Editing a nanobody against the bacterial glycine cleavage system H protein

The target, the H protein: MSVPTDLLYSKDHEWVKKEADGKVRIGITEFAQKELGDIVFVELPEVGAELSAGDSFGSVESVKTVSELYAPVNGVVSEINDELEDSPEFVNESPYEKAWMIELESVDESAFEQLLDAAAYEKLIG

The starting binder, a nanobody: DVQLVESGGGLVQPGGSLRLSCAASESISGISGLAWYRQGPGEQRELVAVIHSSGRTVYADSVKGRFTISRDNAKNMVYLLMSNLRPEDTAVYYCNRGFFAPWGQGTQVTVSS

Co-folded model of the target and the binder:
């Protein structure tokens, strides 16, 4: 399975995309959605929530499990993907495109140093 | 890393009750979803009950109406109250916060006459 080379990753299987204007978008990887199975519910935080790296920001539920979602970097939630309430299957179908989950602002740039590039993430998932 | 430790299992007769406890090493107030799973002899681990921070609960059909999941954020505890127990509820029960998180030792529940 393909790991996008233009993203950063956490050991908890979240991806981070740097946006213009200093914001980031966050979701879960192709590997994670495949391991979890068919997603039936996504719980996301409220806009305005303040997160530190490692904080839970929500959860995903499949027919066989529930998994916590962890903030890979600090920030303040500036937007959430409302489409995932009605269409949680986007997490399976389009994890890197349609199924972005939260957008963070006020991100400390030094936080990116703790993240994995695509090659390192490929080694993690093996 | 939050450690979750299961306890409260034991031997019980059919129709009996047990309350399982899941003690967290750190605060659970920031944890969105917590769940109980079980694994019977020779079976795959299966989801039993979920409790979200929003208050949403979900139960497997096989335990619906008999089991109640709850959480006490002040005590850093998650509970599974099991009523009207049946022999098929015999399993090791696990508490976990996610598919990718490490699994604990679990707590054995045996329902036998």
């Amino acid at each position: 399975m393909s790991v996008p080379t233009d993203l950063l990753y956490s050991k908890d299987h979240e991806w981070v995309k740097k946006e213009a204007d200093g914001k980031v978008r966050i979701g879960i990887t192709e590997f994670a959605q495949k391991e979890l199975g068919d997603i039936v519910f996504v719980e996301l935080p409220e806009v305005g929530a303040e997160l530190s790296a490692g904080d839970s920001f929500g959860s995903v539920e499949s027919v066989k499990t529930v998994s916590e979602l962890y903030a890979p970097v600090n920030g303040v939630v500036s937007e959430i993907n409302d489409e995932l309430e009605d269409s949680p299957e986007f997490v399976n179908e389009s994890p890197y495109e349609k199924a972005w989950m939260i957008e963070l602002e006020s991100v400390d740039e030094s936080a990116f140093e703790q993240l994995l590039d695509a090659a390192a993430y490929e080694k993690l998932i093996g | 890393d939050v450690q979750l430790v299961e306890s409260g299992g034991g031997l019980v007769q059919p129709g009996g009750s047990l309350r399982l406890s899941c003690a967290a090493s750190e605060s659970i107030s920031g944890i969105s979803g917590l769940a109980w799973y079980r694994q019977g002899p020779g079976e795959q681990r299966e989801l039993v009950a979920v409790i979200h921070s929003s208050g949403r609960t979900v139960y497997a059909d096989s335990v619906k109406g008999r089991f109640t999941i709850s959480r006490d954020n002040a005590k850093n505890m998650v509970y599974l109250l099991m009523s009207n127990l049946r022999p098929e509820d015999t399993a090791v029960y696990y508490c976990n916060r996610g598919f990718f998180a490490p699994w604990g030792q679990g707590t054995q529940v045996t329902v036998s006459s």

Residues are numbered sequentially along each chain, not by an antibody scheme. The site centres on the target's strand residues Phe41, Glu43, Ser59, Glu61 and Val66 to Tyr70, with Lys64 and Thr65 in an adjoining loop. Beside them, His13 and the helical Ala32, Glu35 and Leu36 form a further patch. The binder reaches the site with its three variable loops, CDR1 to CDR3, and some framework.

Nothing here has been tested at the bench: the structures and all changes in binding come from computation. Each mutant is compared with the parent, the best design up to that point.

What happens when G33S adds a small side chain to CDR1? The mutant is about as good a predicted binder as the parent, which stays. Serine keeps the glycine's backbone hydrogen bond to target Glu68. Nearby, binder Ser32 gains a hydrogen bond to target Ser56, while it and binder Ser54 lose theirs to target Glu43, with no net benefit.

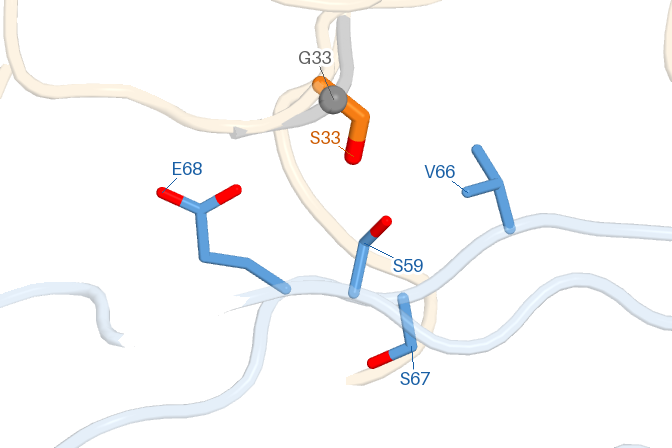
G33S near target Ser59, Val66, Ser67 and Glu68, with the old side chain gray, the new one orange and target residues blue. Each close-up shows one of several predicted models, with close polar atoms joined by dashes; the text counts only contacts that most of the models share.

How does I31Y, an aromatic edit in CDR1, fare? Predicted binding is essentially unchanged, and the parent stands. Isoleucine rests against target Glu68, whereas tyrosine only grazes Glu68 and Ser56. The larger ring seems to be tolerated without finding a surface to lie on.

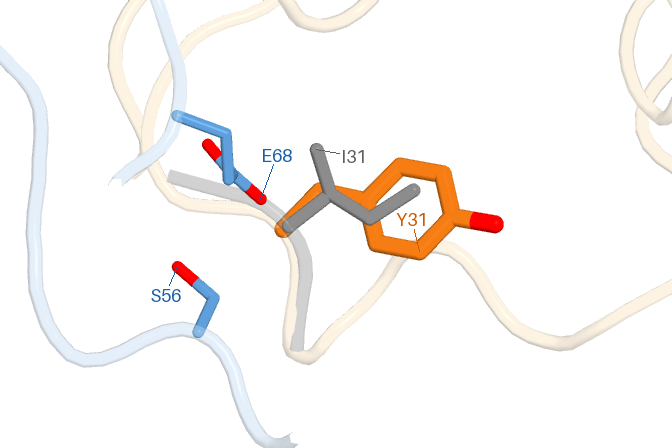
I31Y with target Ser56 and Glu68.

Moving to CDR2, what does R56I do? It gives a poorer predicted binder. Arginine lies against target Phe41 and forms a salt bridge with target Glu61. Isoleucine is short and uncharged, so it cannot form that bridge, and the model finds no reliable placement for this mutant.

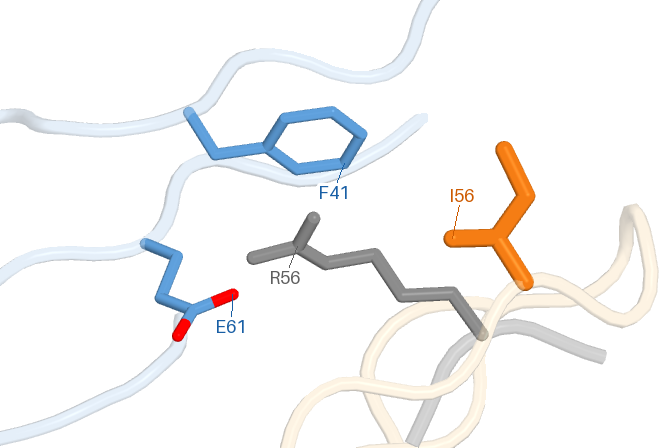
R56I with target Phe41 and Glu61.

What about a positive charge in CDR1, through S32K? This is neither a better nor a poorer predicted binder, so the edit is left behind. Lysine keeps the contact with target Gly58 and the backbone bond to Glu68, but gives up serine's hydrogen bonds to target Glu43, Ser56 and Ser59. Binder His52 and Ser54 also lose their hold on Glu43. The contacts do not explain why this costs so little.

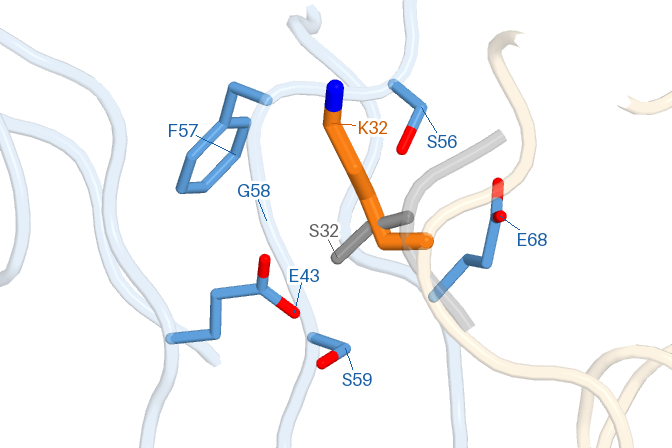
S32K among target Glu43, Ser56, Phe57, Gly58, Ser59 and Glu68.

And if A35M lengthens a side chain at the end of CDR1? A poorer predicted binder results. Alanine only brushes target Val66, and with methionine the complex cannot be modelled with confidence. A light contact need not mean spare room, and methionine may simply crowd the interface.

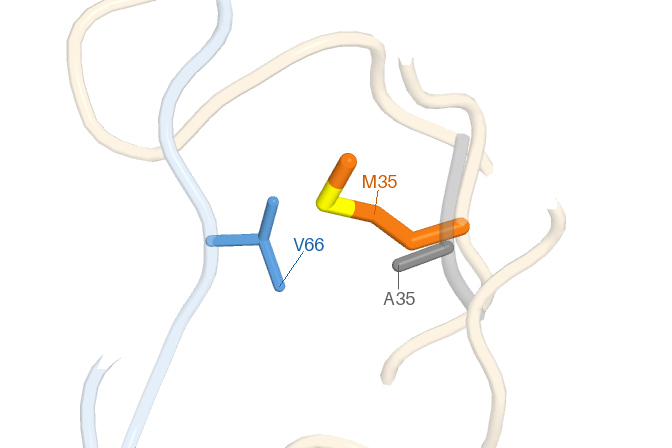
A35M with target Val66.

What comes of R56K, which trades one basic residue for another in CDR2? The mutant is a poorer predicted binder. No dependable pose emerges to replace arginine's contacts with target Phe41 and Glu61. Lysine retains the charge, so arginine's reach and flat guanidinium group probably matter too.

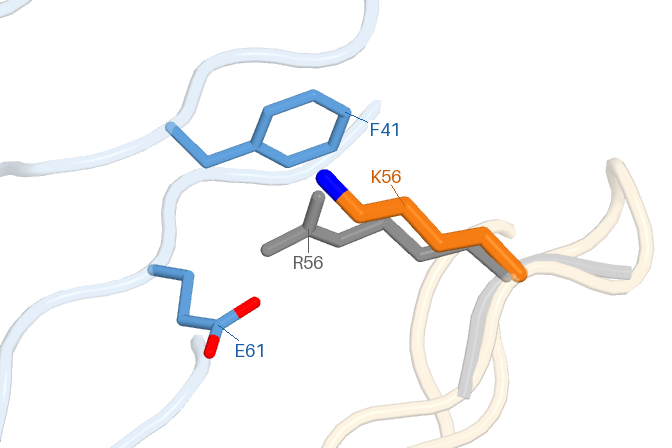
R56K with target Phe41 and Glu61.

In CDR3, how does F100W turn out? It makes a better predicted binder and becomes the parent. Tryptophan sits against the same target residues as phenylalanine: His13, Ala32, Glu35 and Leu36. Its broader ring plausibly covers this patch more fully, and neighbouring binder Phe99 gains a backbone hydrogen bond to target Ser67.

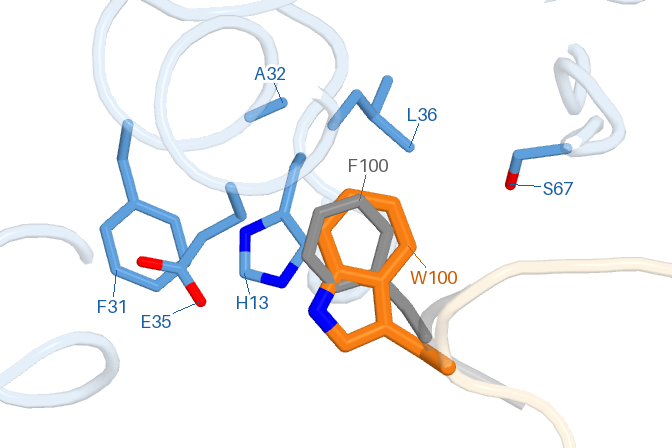
F100W with target His13, Phe31, Ala32, Glu35, Leu36 and Ser67.

What does G98A do in the same loop? This mutant is a poorer predicted binder than the Trp100 parent. Glycine skims target Val66, Ser67 and Glu68, while alanine presses against Tyr70. The new contact brings no benefit, perhaps because the loop needs glycine's small size or backbone freedom to lie along the target strand.

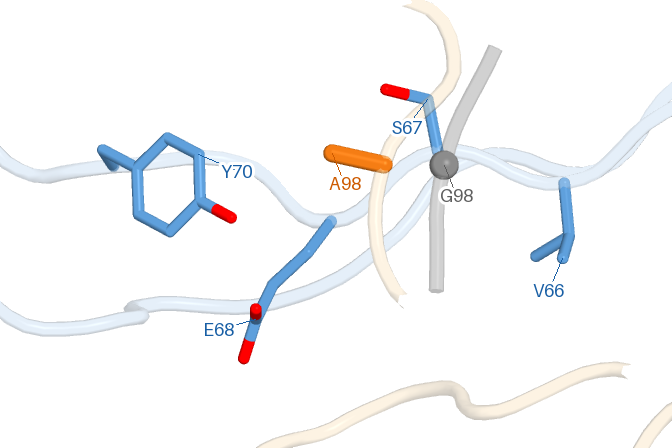
G98A with target Val66, Ser67, Glu68 and Tyr70.

How does R56K behave with Trp100 in place? Again we get a poorer predicted binder. This time there is a pose to inspect: lysine still lies against target Phe41, but the salt bridge to Glu61 is gone. A positive charge apparently helps only if it is held in the right place.

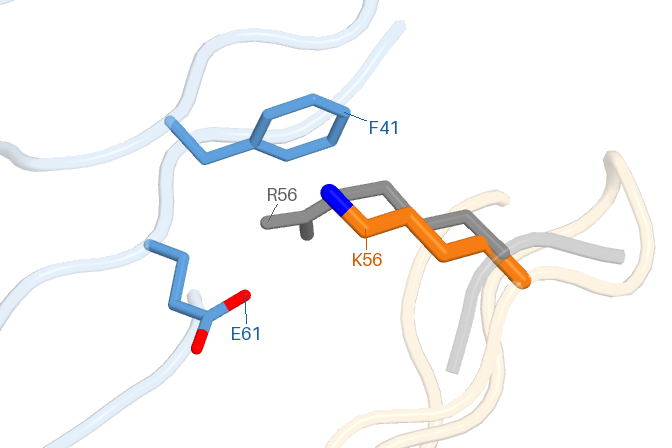
R56K in the Trp100 parent, with target Phe41 and Glu61.

What follows from H52N, also in CDR2? The outcome is a poorer predicted binder. Histidine leans on target Phe41 and Glu43 and hydrogen-bonds to Ser59 and Glu61. Asparagine touches and bonds to Glu43 but loses the other partners. The ring seems to tie together parts of the site that the smaller amide cannot span.

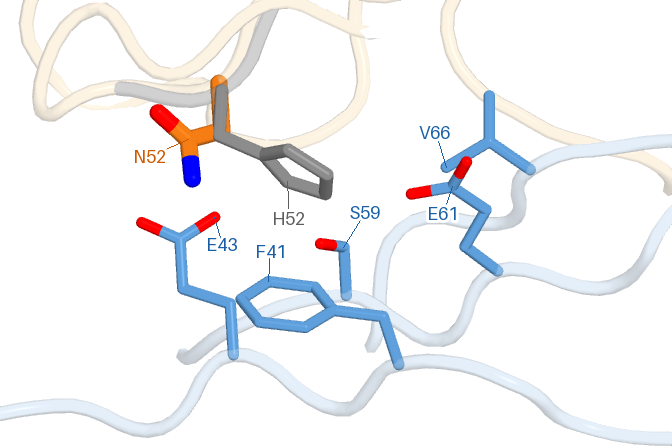
H52N with target Phe41, Glu43, Ser59, Glu61 and Val66.

Back in CDR3, what is the effect of W100L? The mutant is a far poorer predicted binder. Tryptophan covers the target patch around His13 and Leu36, and with leucine the model no longer settles on a convincing complex. Since phenylalanine also occupies this patch, a broad aromatic face appears to matter more than hydrophobicity alone.

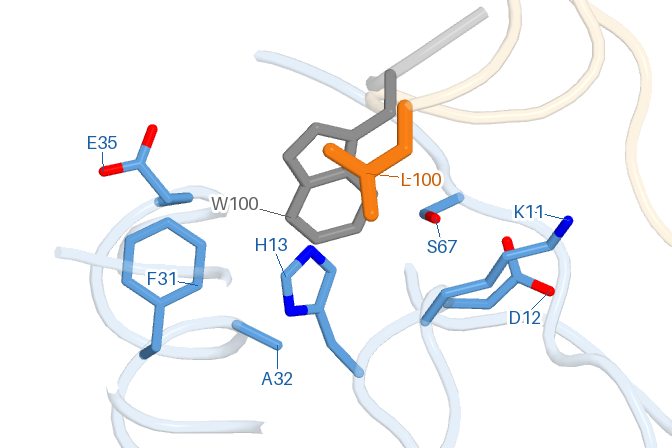
W100L with target Lys11, Asp12, His13, Phe31, Ala32, Glu35 and Ser67.

What about I31L, which swaps one isomer for another in CDR1? It yields a better predicted binder, and the new parent carries Leu31 with Trp100. Both side chains rest on target Glu68, so the contacts do not account for the gain. Leucine branches farther from the backbone, which might suit the loop's shape.

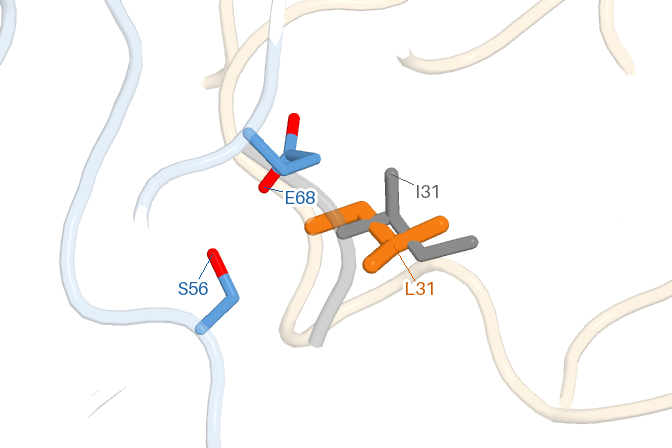
I31L with target Ser56 and Glu68.

Where does V50K, at the start of CDR2, take us? To a much poorer predicted binder. Valine makes a nonpolar contact with target Val66, and the lysine mutant has no trustworthy pose. Although target Glu61 is close, a long, charged side chain probably fits badly in this snug spot.

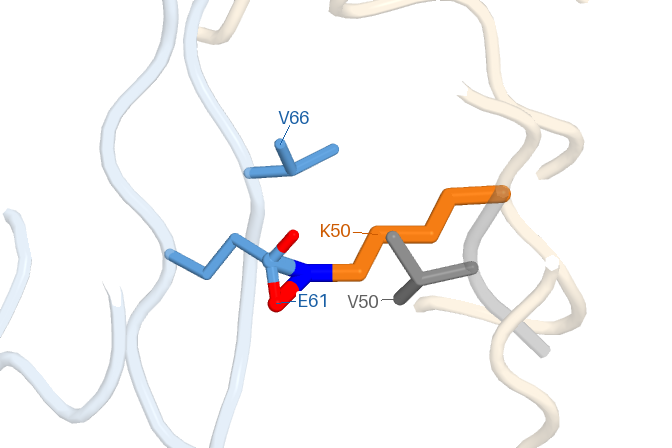
V50K with target Glu61 and Val66.

How does the neutral, polar R56Q compare with the parent? It is a far poorer predicted binder. Glutamine scarcely reaches target Phe41 and cannot replace the salt bridge to Glu61. Binder His52 gains a hydrogen bond to target Glu43, but binder Ser32 loses contacts with target Ser59, and binder Ser54 its backbone bond to Glu43. The disturbance seems to spread beyond the edit.

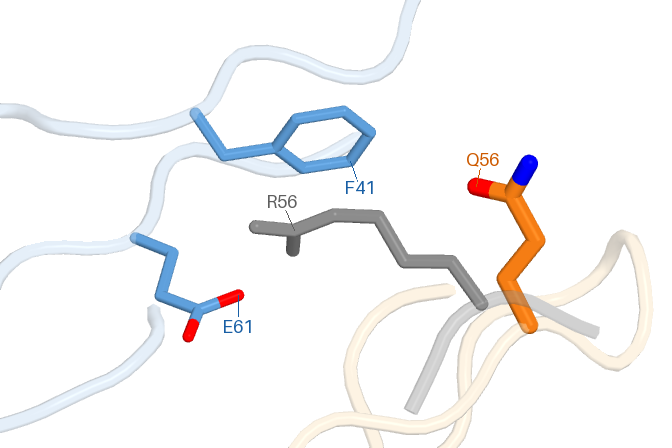
R56Q with target Phe41 and Glu61.

And a large ring at that position, R56W? This too is a much poorer predicted binder. Tryptophan keeps the contact with target Phe41 but not the bridge to Glu61. Binder His52 again bonds to target Glu43, while binder Ser32 loses its grip on target Gly58 and Ser59. Covering Phe41 is evidently not enough.

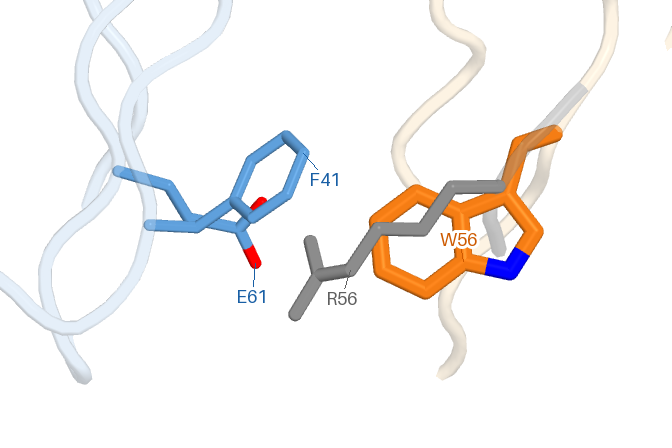
R56W with target Phe41 and Glu61.

What does the small, branched R56V give? A far poorer predicted binder, so arginine stays. Valine keeps no lasting contact with the target, leaving both Phe41 and Glu61. Every replacement tried here fares worse, which suggests that arginine's length, shape and charge work together.

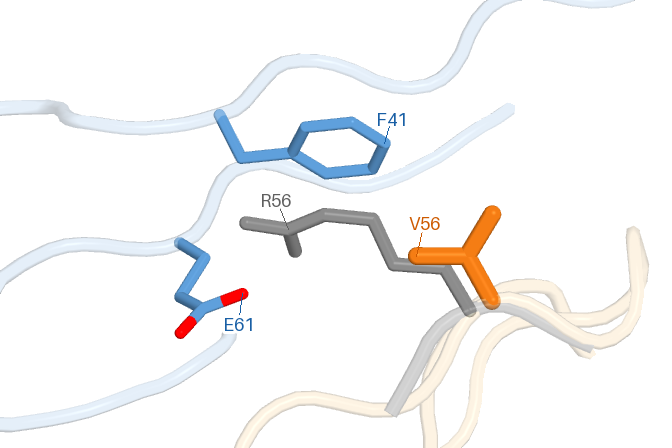
R56V with target Phe41 and Glu61.

Two residues along in CDR2, what does V58S do? The mutant is a better predicted binder and takes over as parent. Valine only grazes target Glu61, whereas serine's hydroxyl hydrogen-bonds to it, a more natural partner for a carboxylate. Binder Phe99 also regains a backbone hydrogen bond to target Val66, seen in the starting design.

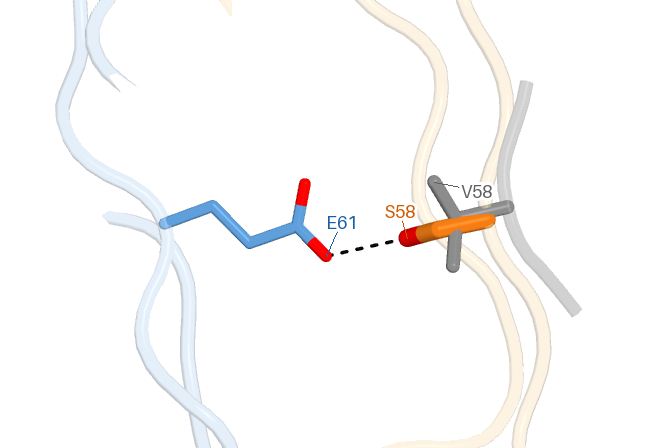
V58S with target Glu61.

This mutant is the best design overall. It carries I31L, V58S and F100W, and is a far better predicted binder than the starting nanobody, with a confidently modelled interface.

Its sequence: DVQLVESGGGLVQPGGSLRLSCAASESISGLSGLAWYRQGPGEQRELVAVIHSSGRTSYADSVKGRFTISRDNAKNMVYLLMSNLRPEDTAVYYCNRGFWAPWGQGTQVTVSS

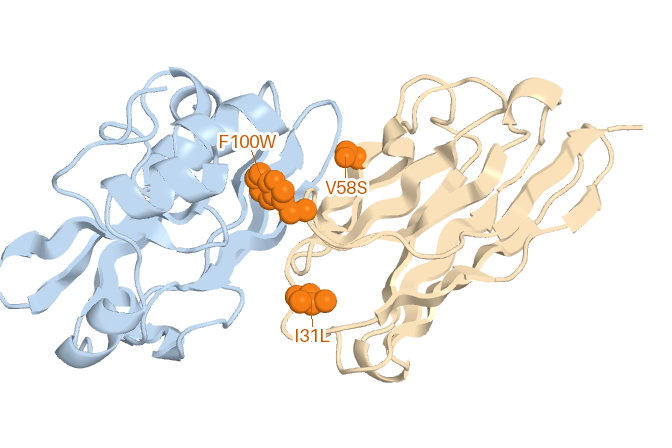
The final complex, with the target pale blue, the binder pale orange and the side chains that differ from the start as orange spheres.

So what does this target want from a binder? Around target Glu61 and Phe41, the predictions favor arginine at binder position 56, histidine at 52 and a small hydrogen-bond donor, serine, at 58. On the target patch of His13, Ala32 and Leu36, they favor a large aromatic at binder position 100, with tryptophan ahead of phenylalanine. Near target Val66, they favor compact residues: the binder's Val50, Ala35 and Gly98.

CDR1 is more forgiving at positions 31 to 33, with leucine preferred at 31. In the modelled complex, binder Arg97 and Phe99 pair backbones with target Glu68 and Val66, and framework Tyr37 and Leu47 hold the target loop at Thr65, though none of these binder residues is varied.

The predictions argue against replacing the binder's Arg56, even with lysine, against giving up the rings at 52 and 100, and against adding bulk at 35 or 98 or a long, charged side chain at 50.